A protein surface that mixes hydrophobic side chains with charges and exposed backbone poses a problem of balance: a partner must cover the nonpolar groups while compensating any polar group that it strips of water. The site studied here, on the ADP-ribosylhydrolase ARH3, was such a surface, assembled from helices and loops. All structures and binding outcomes that follow were predicted by computer, and none was measured.

The target sequence was: MQDTNALRDRVKGAVLGAIIGDALGVGPHWYYEPGQVQAEFGGYVDTYVASKPGRYHEGVQPGDVSQTGQLLLLLLDSVAQQGCYSQQDYCARLDGLLDTLDGTPYSGRYTDQAMRDVWRGRKQQQQTWGEVGSYADTSEAAIRSVVLAARYASSYLEVGRTVSADTQLTHADPVMRGQTLSFATIVAAIINGEPFDEHIGTRLRELSKTGALPFTHAVLAEERQPAAAAAGQQEGGISSSSNSISNVQRPRDPTKDLFYPDGLLLPGWIIKAAQDPDVSIPPLKVPLVYGMACSIQFLLPAAYWYAAFFAGRPDHFEAAVLAAVNSGGNNMARAALTGALVGAMVGQSVIPARLVEGLVGWQQLLPLLDKLAADAFPDS

The starting design, a minibinder of 66 residues, was: MEEIKKIMKKLLSDEEIKKVENRDKKGIFNVLFRLRNIAWEPEYLKYQDDFQELIHYLTKVLVELD

Predicted structure:
């Protein structure tokens, strides 16, 4: 039986870790050449830095978040204020954010393909929520899902219900929704004290078989074939970068799409690789192995790797998150996902105060985290 | 080495094997991506040790090519 204060500390750590990871990645975002982050910023980035002139986040204050981080903060404020997930309240807040956007990537913060698709459906075409989800393969829903995974960590069924309801607002692709739900379930498991080891996924999948947690596996019912999976995986995996994502929602094409893994099982292989001395990937080369671009299917394995590789160190949180930042590519999303995982493991109390107090708005953030944690694990 | 070639014939297409043998970085990345996405599917559960060994080998190759 776990101490309620320890559970609450991990709830707060997960959400705070995602926010810190996002904010740390804003300045050094999207440098794809090896060593380029270090060259641009004069060494290993270990704090909040300004974006360089001409970058999407030019003018964003060091310690402030990306637009993906804004989606998370809006959800946190909604859930804390309402005491529960209110899709109606969150959608109203999202509409408010959409009113500040113009459908381009260049509106003060980078607006990803999913949110550009949502903006088009909501603001140009005046479609209702539930009709506007994008087929983008990106991680924005997974990053904000940390709020719901943390708030509902005491009930995997409620994690499943709320994360599924929230994800579909912005992401329609069943594979991406399944990956998002798998990640949220892993975060909830870590908050509950499940060991983050090579067997975490198989233990959780057994709960899914009994109905104790939702299915995180998506399959296109009539289109999945072994031969088609091999061909579709090659095409989908290589050509499914954020650049191939259409501005228009598209059904999955099984001859071109990746095979649909059970996302719960992904951590096991990654943790084993991260902790195998014979495999020993240098931390700054990890995205070379798992992918540097924006796809959730590239970002999650890297995040699991960093969380596992640095496990057991006194500086686990800082070491993992900064490695995710300094490895380039879509390091902002990678660091947010890594921060959620490690923050869930170590708790808010272990996260360095300098990283908390460097966040824009940190004083207003802490009471929201306290409220979320108290609601997640109330006094008995 | 010969054990790895045997595993590759089990789990990879002829085209994928060529890409590995030619040290095609993009090809090896794509093979790794496919393998970790399918390893836990019911039809592949009996190959778990083979997947682990092949993924380990290809990861080392890919890291060394950078």
């Amino acid at each position: 039986m776990q101490d309620t204060n320890a559970l609450r500390d991990r709830v707060k750590g997960a959400v705070l870790g995602a926010i810190i990871g996002d904010a740390l990645g804003v300045g050094p975002h999207w440098y794809y050449e090896p060593g380029q982050v270090q060259a641009e910023f004069g060494g290993y980035v270990d704090t909040y830095v300004a974006s360089k002139p001409g970058r999407y986040h030019e003018g964003v204050q060091p310690g402030d978040v990306s637009q993906t981080g804004q989606l998370l903060l809006l959800l946190l404020d909604s859930v804390a204020q309402q005491g529960c997930y209110s899709q109606q309240d969150y959608c109203a807040r999202l509409d408010g954010l959409l009113d500040t956007l113009d459908g381009t990537p260049y509106s003060g913060r980078y607006t990803d393909q999913a949110m550009r698709d949502v903006w088009r459906g909501r603001k140009q075409q005046q479609q209702t929520w539930g009709e506007v989800g994008s087929y983008a393969d990106t991680s924005e829903a997974a990053i904000r899902s940390v709020v719901l995974a943390a708030r509902y960590a005491s009930s995997y069924l409620e994690v499943g219900r709320t994360v599924s309801a929230d994800t579909q607002l912005t992401h329609a692709d069943p594979v991406m929704r399944g990956q998002t739900l798998s990640f949220a379930t892993i975060v909830a498991a870590i908050i509950n004290g499940e060991p983050f080891d090579e067997h975490i996924g198989t233990r959780l999948r057994e709960l899914s078989k009994t109905g104790a947690l939702p299915f995180t596996h998506a399959v296109l019912a009539e289109e999945r074939q072994p031969a088609a999976a091999a061909a579709g995986q090659q095409e989908g995996g290589i050509s499914s970068s954020s650049n191939s994502i259409s501005n228009v929602q598209r059904p999955r094409d099984p001859t071109k799409d990746l095979f649909y893994p059970d996302g719960l099982l992904l951590p096991g292989w990654i943790i084993k690789a991260a902790q195998d001395p014979d495999v020993s990937i240098p931390p700054l080369k990890v995205p070379l192995v798992y992918g540097m671009a924006c796809s959730i299917q590239f970002l999650l394995p890297a995040a699991y790797w960093y969380a596992a590789f640095f496990a057991g160190r006194p500086d686990h949180f800082e070491a993992a998150v900064l490695a995710a930042v300094n490895s380039g590519g879509n390091n902002m999303a990678r660091a947010a996902l890594t921060g959620a995982l490690v923050g869930a493991m170590v708790g808010q109390s272990v996260i360095p105060a300098r990283l908390v107090e460097g966040l824009v708005g940190w004083q207003q953030l802490l009471p929201l985290l306290d409220k979320l944690a108290a609601d997640a694990f109330p006094d008995s | 080495m010969e054990e790895i070639k045997k595993i590759m014939k089990k789990l990879l297409s002829d085209e994928e094997i060529k890409k590995v043998e030619n040290r095609d970085k993009k090809g090896i990345f794509n093979v790794l991506f496919r393998l970790r996405n399918i390893a836990w599917e019911p039809e592949y559960l009996k190959y778990q040790d083979d997947f682990q060994e092949l993924i380990h080998y290809l990861t080392k190759v890919l890291v060394e090519l950078d």

The binder met the target mainly through its third and fourth helices. Each step applied one or more substitutions to the running best, initially the starting design.

The first step made F29->I, N30->L and F33->I in the binder's third helix. F29 had rested against target V289, Y290, G291 and F298, and F33 against target Q297 and F298, while N30 had no regular partner. For this trio, predicted binding was lower, and the starting design was retained. The variant could not be placed reliably on the target. Isoleucines may have been poor replacements for the broad rings, although no single substitution could be blamed.

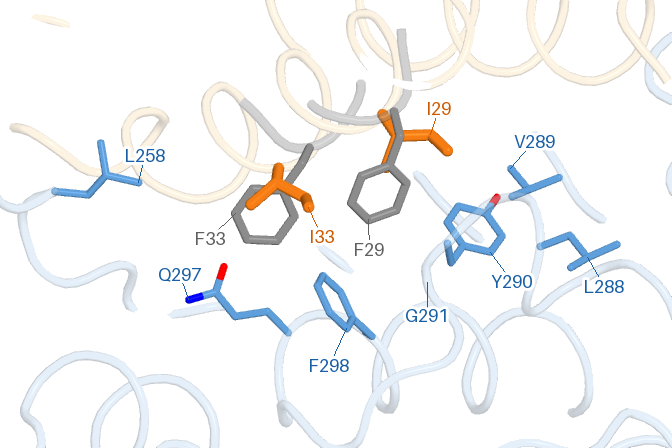
F29->I and F33->I are shown by target V289, Y290, Q297 and F298, with old side chains gray, new ones orange and target residues blue. The close-ups each come from a single predicted structure, whose polar contacts are dashed; the text goes by what most predictions agree on, which may be fewer bonds.

The second step, W40->Q, replaced a third-helix tryptophan that lay against target L265 and W269. Set against the running best, the variant was predicted to bind tighter, and it took over that role. In a shifted pose, Q40 touched target P261, G263 and L265 and hydrogen-bonded to the backbone of L264 and L265, while binder P42 reached target A221. An amide can both donate and accept hydrogen bonds, which probably suited this stretch of backbone better than a bulky indole did.

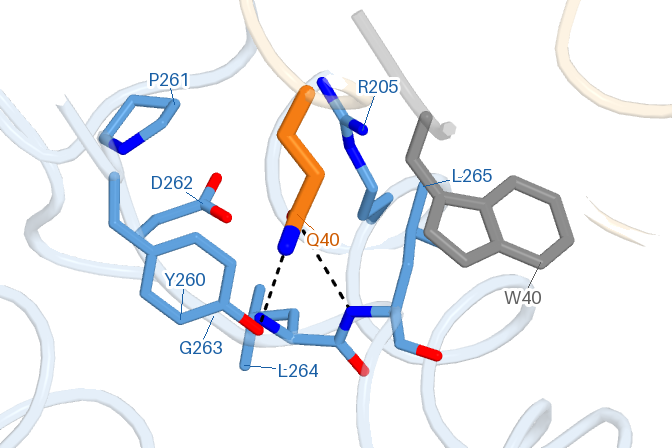
W40->Q is shown beside the target segment from Y260 to L265.

The third step paired Q48->E with Q52->A in the fourth helix, where the glutamines had touched target L265 and W269, respectively. On evaluation, this binder was expected to bind more strongly than the running best, and both substitutions were kept. E48 stayed against target L265 and formed a salt bridge with R205, while A52 only grazed target W269. The binder also moved, bringing its V63 to target S280. The new charge pair was a plausible source of the gain, but its effect was not isolated.

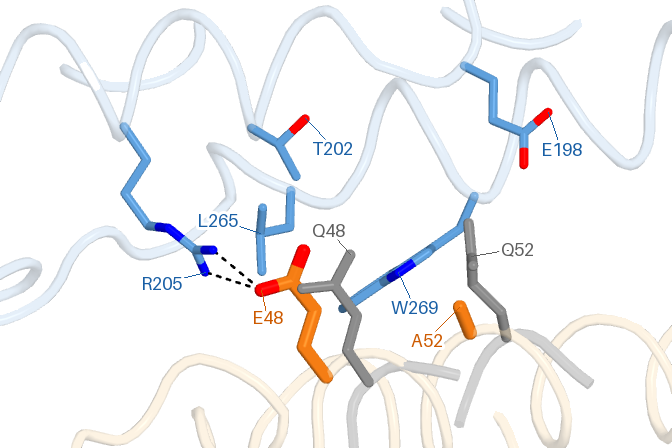
Q48->E and Q52->A are shown with target R205, L265 and W269.

The fourth step made K60->L in the same helix, at a lysine lying against target V279. With leucine, computed binding was far lower, so lysine stayed. No dependable pose emerged to explain the loss, but a hydrophobic neighbor was evidently insufficient reason to make this side chain nonpolar.

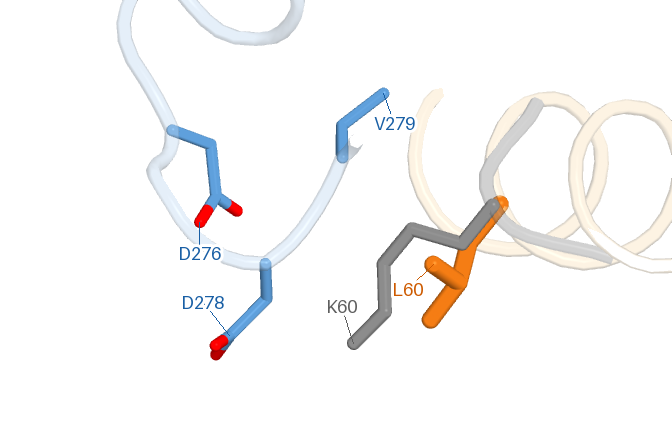
K60->L is shown near target D276, D278 and V279.

The fifth step tried K60->R at that same contact with target V279. Relative to the running best, the variant was predicted to bind far more weakly and was set aside. R60 lay against target D278 instead, the pose changed, and binder V63 left target S280. Since arginine preserved the positive charge, lysine's slender shape probably mattered.

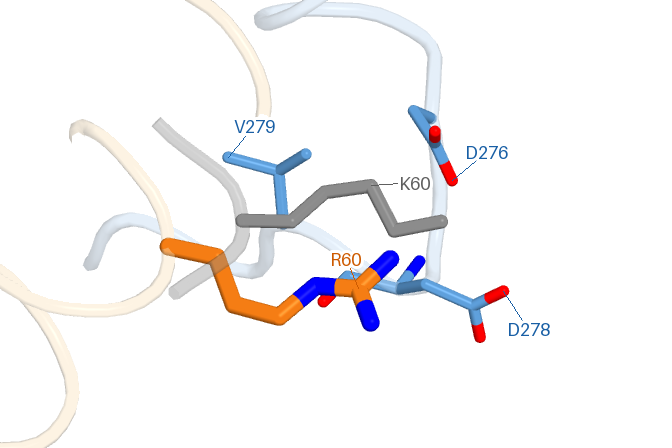
K60->R is shown near target D276, D278 and V279.

The sixth step, R36->V, altered a third-helix arginine that leaned on target W269. This binder was modelled as binding far more weakly than the running best, and R36 remained. Its placement was too uncertain to assign contacts. Valine lacks arginine's reach toward an aromatic ring and is less favorable in a helix, and either property could have contributed.

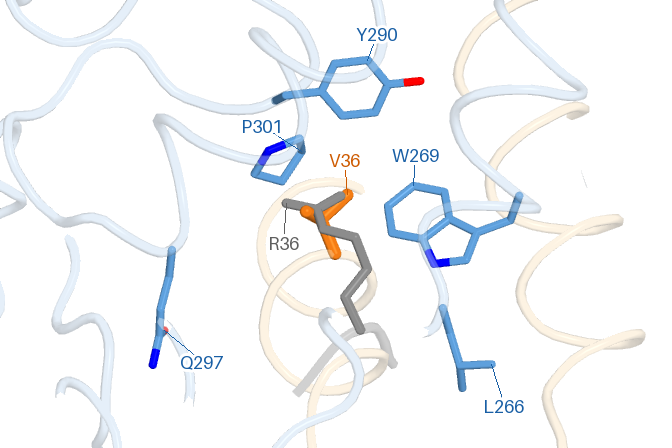
R36->V is shown with target L266, W269 and Y290.

The seventh step made I38->V at a third-helix position without a persistent target contact. For this substitution, predicted binding held about steady, and the running best kept I38. The pose moved, but valine found no lasting partner either, consistent with a side chain that contributed little to recognition.

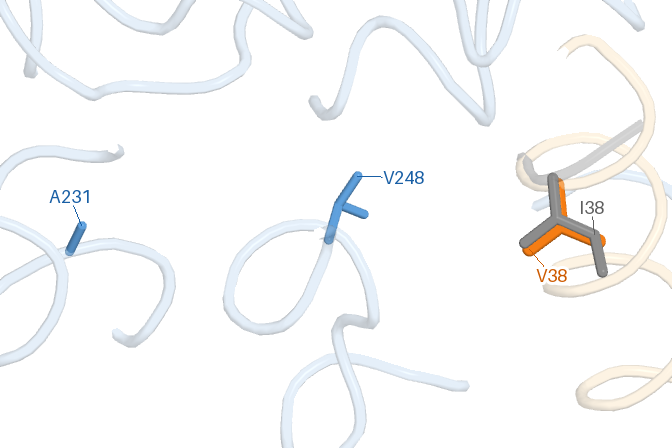
I38->V is shown with target A231 and V248.

The eighth step, D66->I, changed the binder's C-terminal residue, which had made no stable contact with the target. Compared with the running best, the variant was predicted to bind far tighter and replaced it. I66 settled against target K285 and L288, with a backbone hydrogen bond to K285, while binder V63 lost target S280 as the pose adjusted. A nonpolar side chain could presumably shelter against the leucine and the lysine's hydrocarbon stem, where aspartate would have been costly to desolvate.

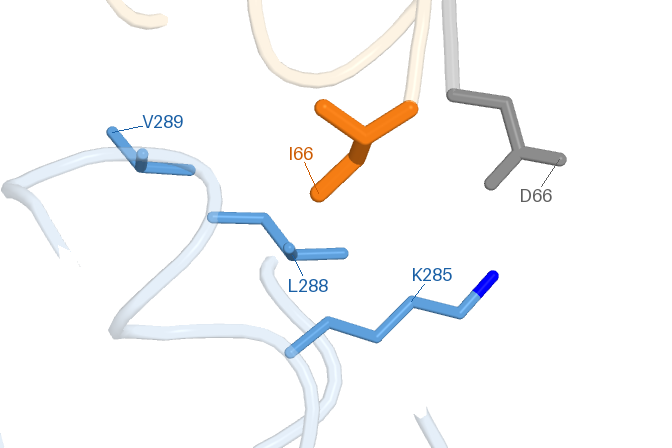
D66->I is shown beside target K285, L288 and V289.

The ninth step combined R34->N, P42->L and V63->W. Of these binder residues, only V63 in the fourth helix then had a regular partner, target I281. The resulting binder was expected to bind more weakly than the running best and was dropped. W63 spread over target S280, I281, P282, K285 and V289, hydrogen-bonding to the S280 backbone. L42 reached target A218, and N34 remained free. The binder shifted, gaining contacts through R36 and N37, but its A39, Q40 and I66 lost their packing on target W269, L265 and K285, respectively. The large ring may have won its own contacts by displacing more useful ones, though it was not tested alone.

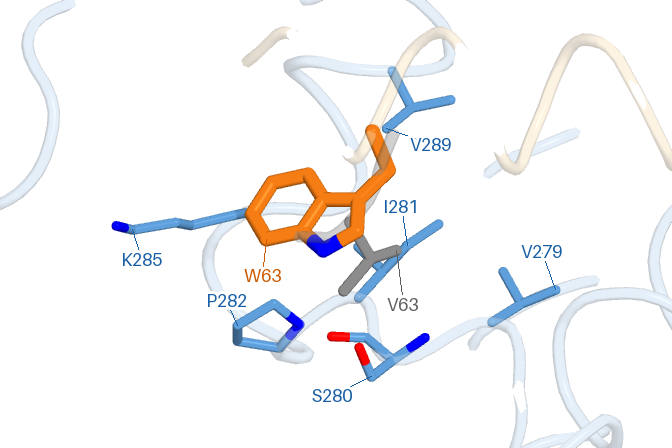
V63->W is shown with target S280, I281, P282, K285 and V289.

The tenth step introduced S13->R, F29->M and E48->Q. Binder S13 lay in a loop with no settled partner, F29 occupied the patch around target V289 and F298, and E48 paired with target R205. For this combination, computed binding was lower, and none of it was kept. R13 stayed unengaged, M29 merely brushed target L288, V289 and G291, and Q48 retained target L265 without the salt bridge. In the altered pose, binder L45 met target R205. Losing the ring, the charge pair or both probably accounted for the decline.

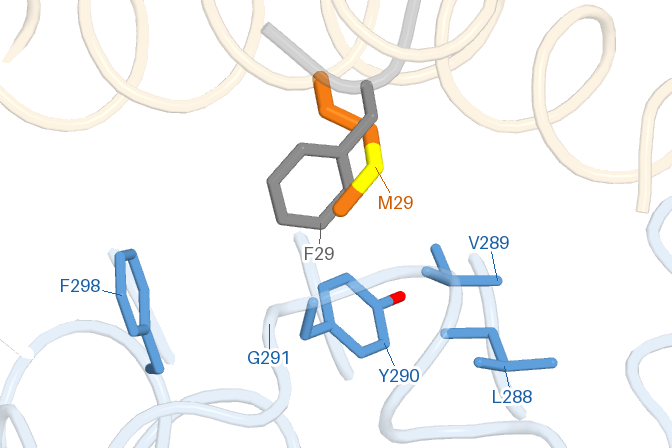
F29->M is shown among target L288, V289, Y290, G291 and F298.

The eleventh step made three loop substitutions, Y44->F, L45->Q and I66->V. Y44 had lacked a consistent contact, L45 had touched target Y260, and I66 had held target K285 and L288. Variant and running best were predicted to bind about equally, so the running best stood. With some movement of the binder, F44 met target I245 and V248, Q45 skimmed target R205 and K209, and V66 kept target L288 and the backbone hydrogen bond to K285. The changes may have been individually mild or may have cancelled.

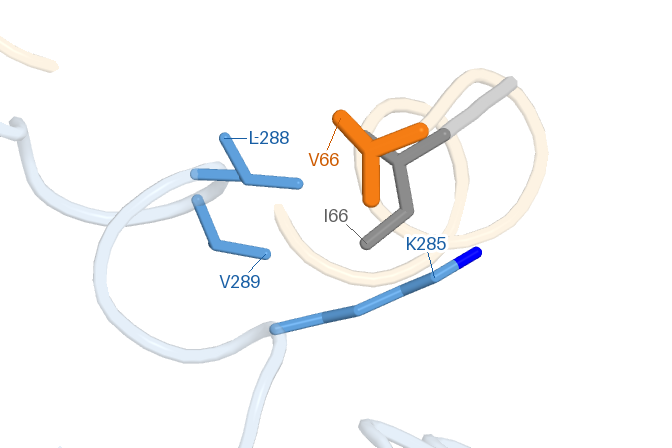
I66->V is shown beside target K285, L288 and V289.

The twelfth step joined I55->N and K60->S in the fourth helix. I55 had rested on target W269, and K60 by then on target D278 and V279. This binder was computed to bind far more weakly than the running best and was discarded. N55 still touched target W269, and S60 kept only target V279. The changed pose brought binder R36 to target L266 and binder T59 to target V279, but parted binder F29 from target F298. The loss fitted the earlier sensitivity of K60, although a polar amide against the target's tryptophan might also have been costly.

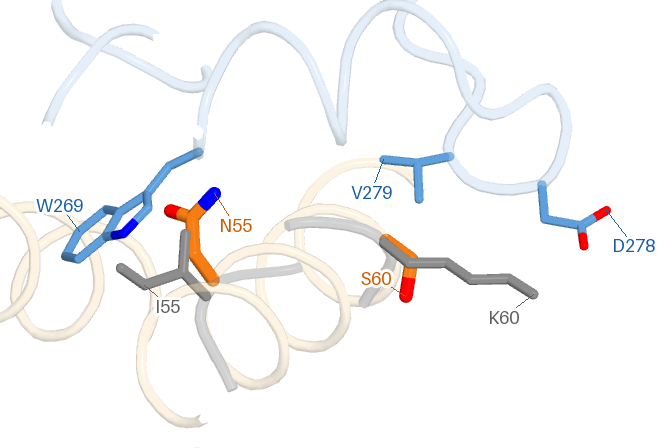
I55->N and K60->S are shown with target W269, D278 and V279.

The thirteenth step combined N37->L, E41->Y and V63->A. N37 in the third helix had hydrogen-bonded to target Q297, E41 in the following loop had no fixed partner, and V63 had touched target I281. For these substitutions, predicted binding was higher, and all three were carried forward. L37 lay against target I245 and Y41 against target Y260 and P261, while A63 made only glancing contact with target V279, S280 and I281. The pose adjusted, returning binder Q40 to target P261. Added nonpolar contact with the target's loops probably outweighed the lost hydrogen bond, but the credit could not be divided.

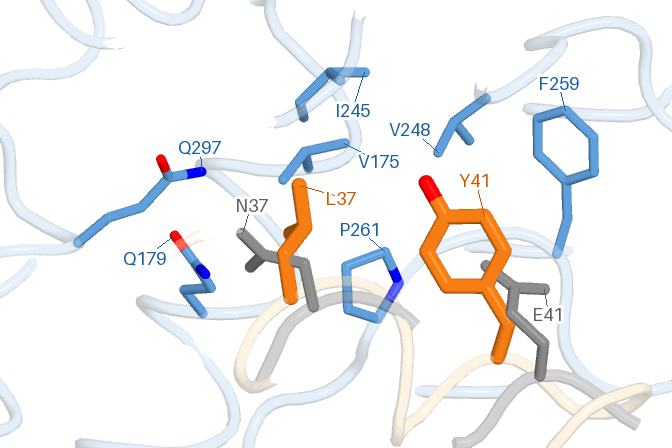
N37->L and E41->Y are shown with target I245, F259, P261 and Q297.

The best design overall thus carried N37->L, W40->Q, E41->Y, Q48->E, Q52->A, V63->A and D66->I. It had a confidently modelled interface and was predicted to bind far more strongly than the start.

Its sequence was: MEEIKKIMKKLLSDEEIKKVENRDKKGIFNVLFRLRLIAQYPEYLKYEDDFAELIHYLTKVLAELI

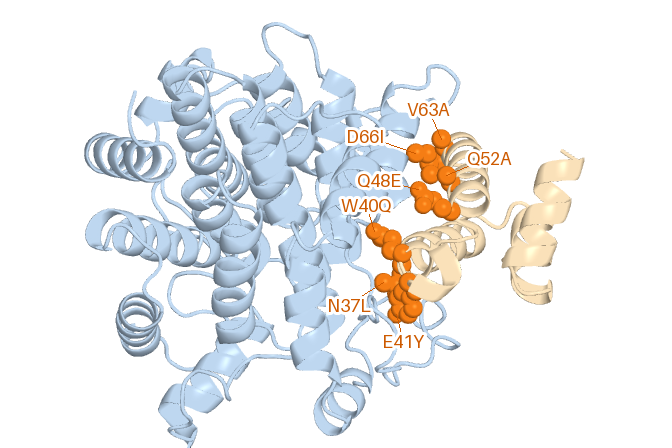
The final complex is shown with the target pale blue, the binder pale orange and side chains that differ from the start as orange spheres.

Taken together, the predictions favored binder phenylalanines at 29 and 33 around target F298, arginine at 36 and isoleucine at 55 against target W269, and lysine at 60 beside target D278 and V279. The clearest gains came from glutamine at 40, bonding to the target backbone at L264 and L265, and a branched hydrophobic residue at 66, against target L288. Support for binder F29, F33 and I55 came only from grouped substitutions, as did that for L37, Y41 and E48, whose salt bridge did not persist in the final model. The predictions argued against valine at 36 and against leucine or arginine at 60. Less certainly, they disfavored removing the rings at 29 and 33, placing small polar residues at 55 and 60, or crowding position 63 with a bulky side chain.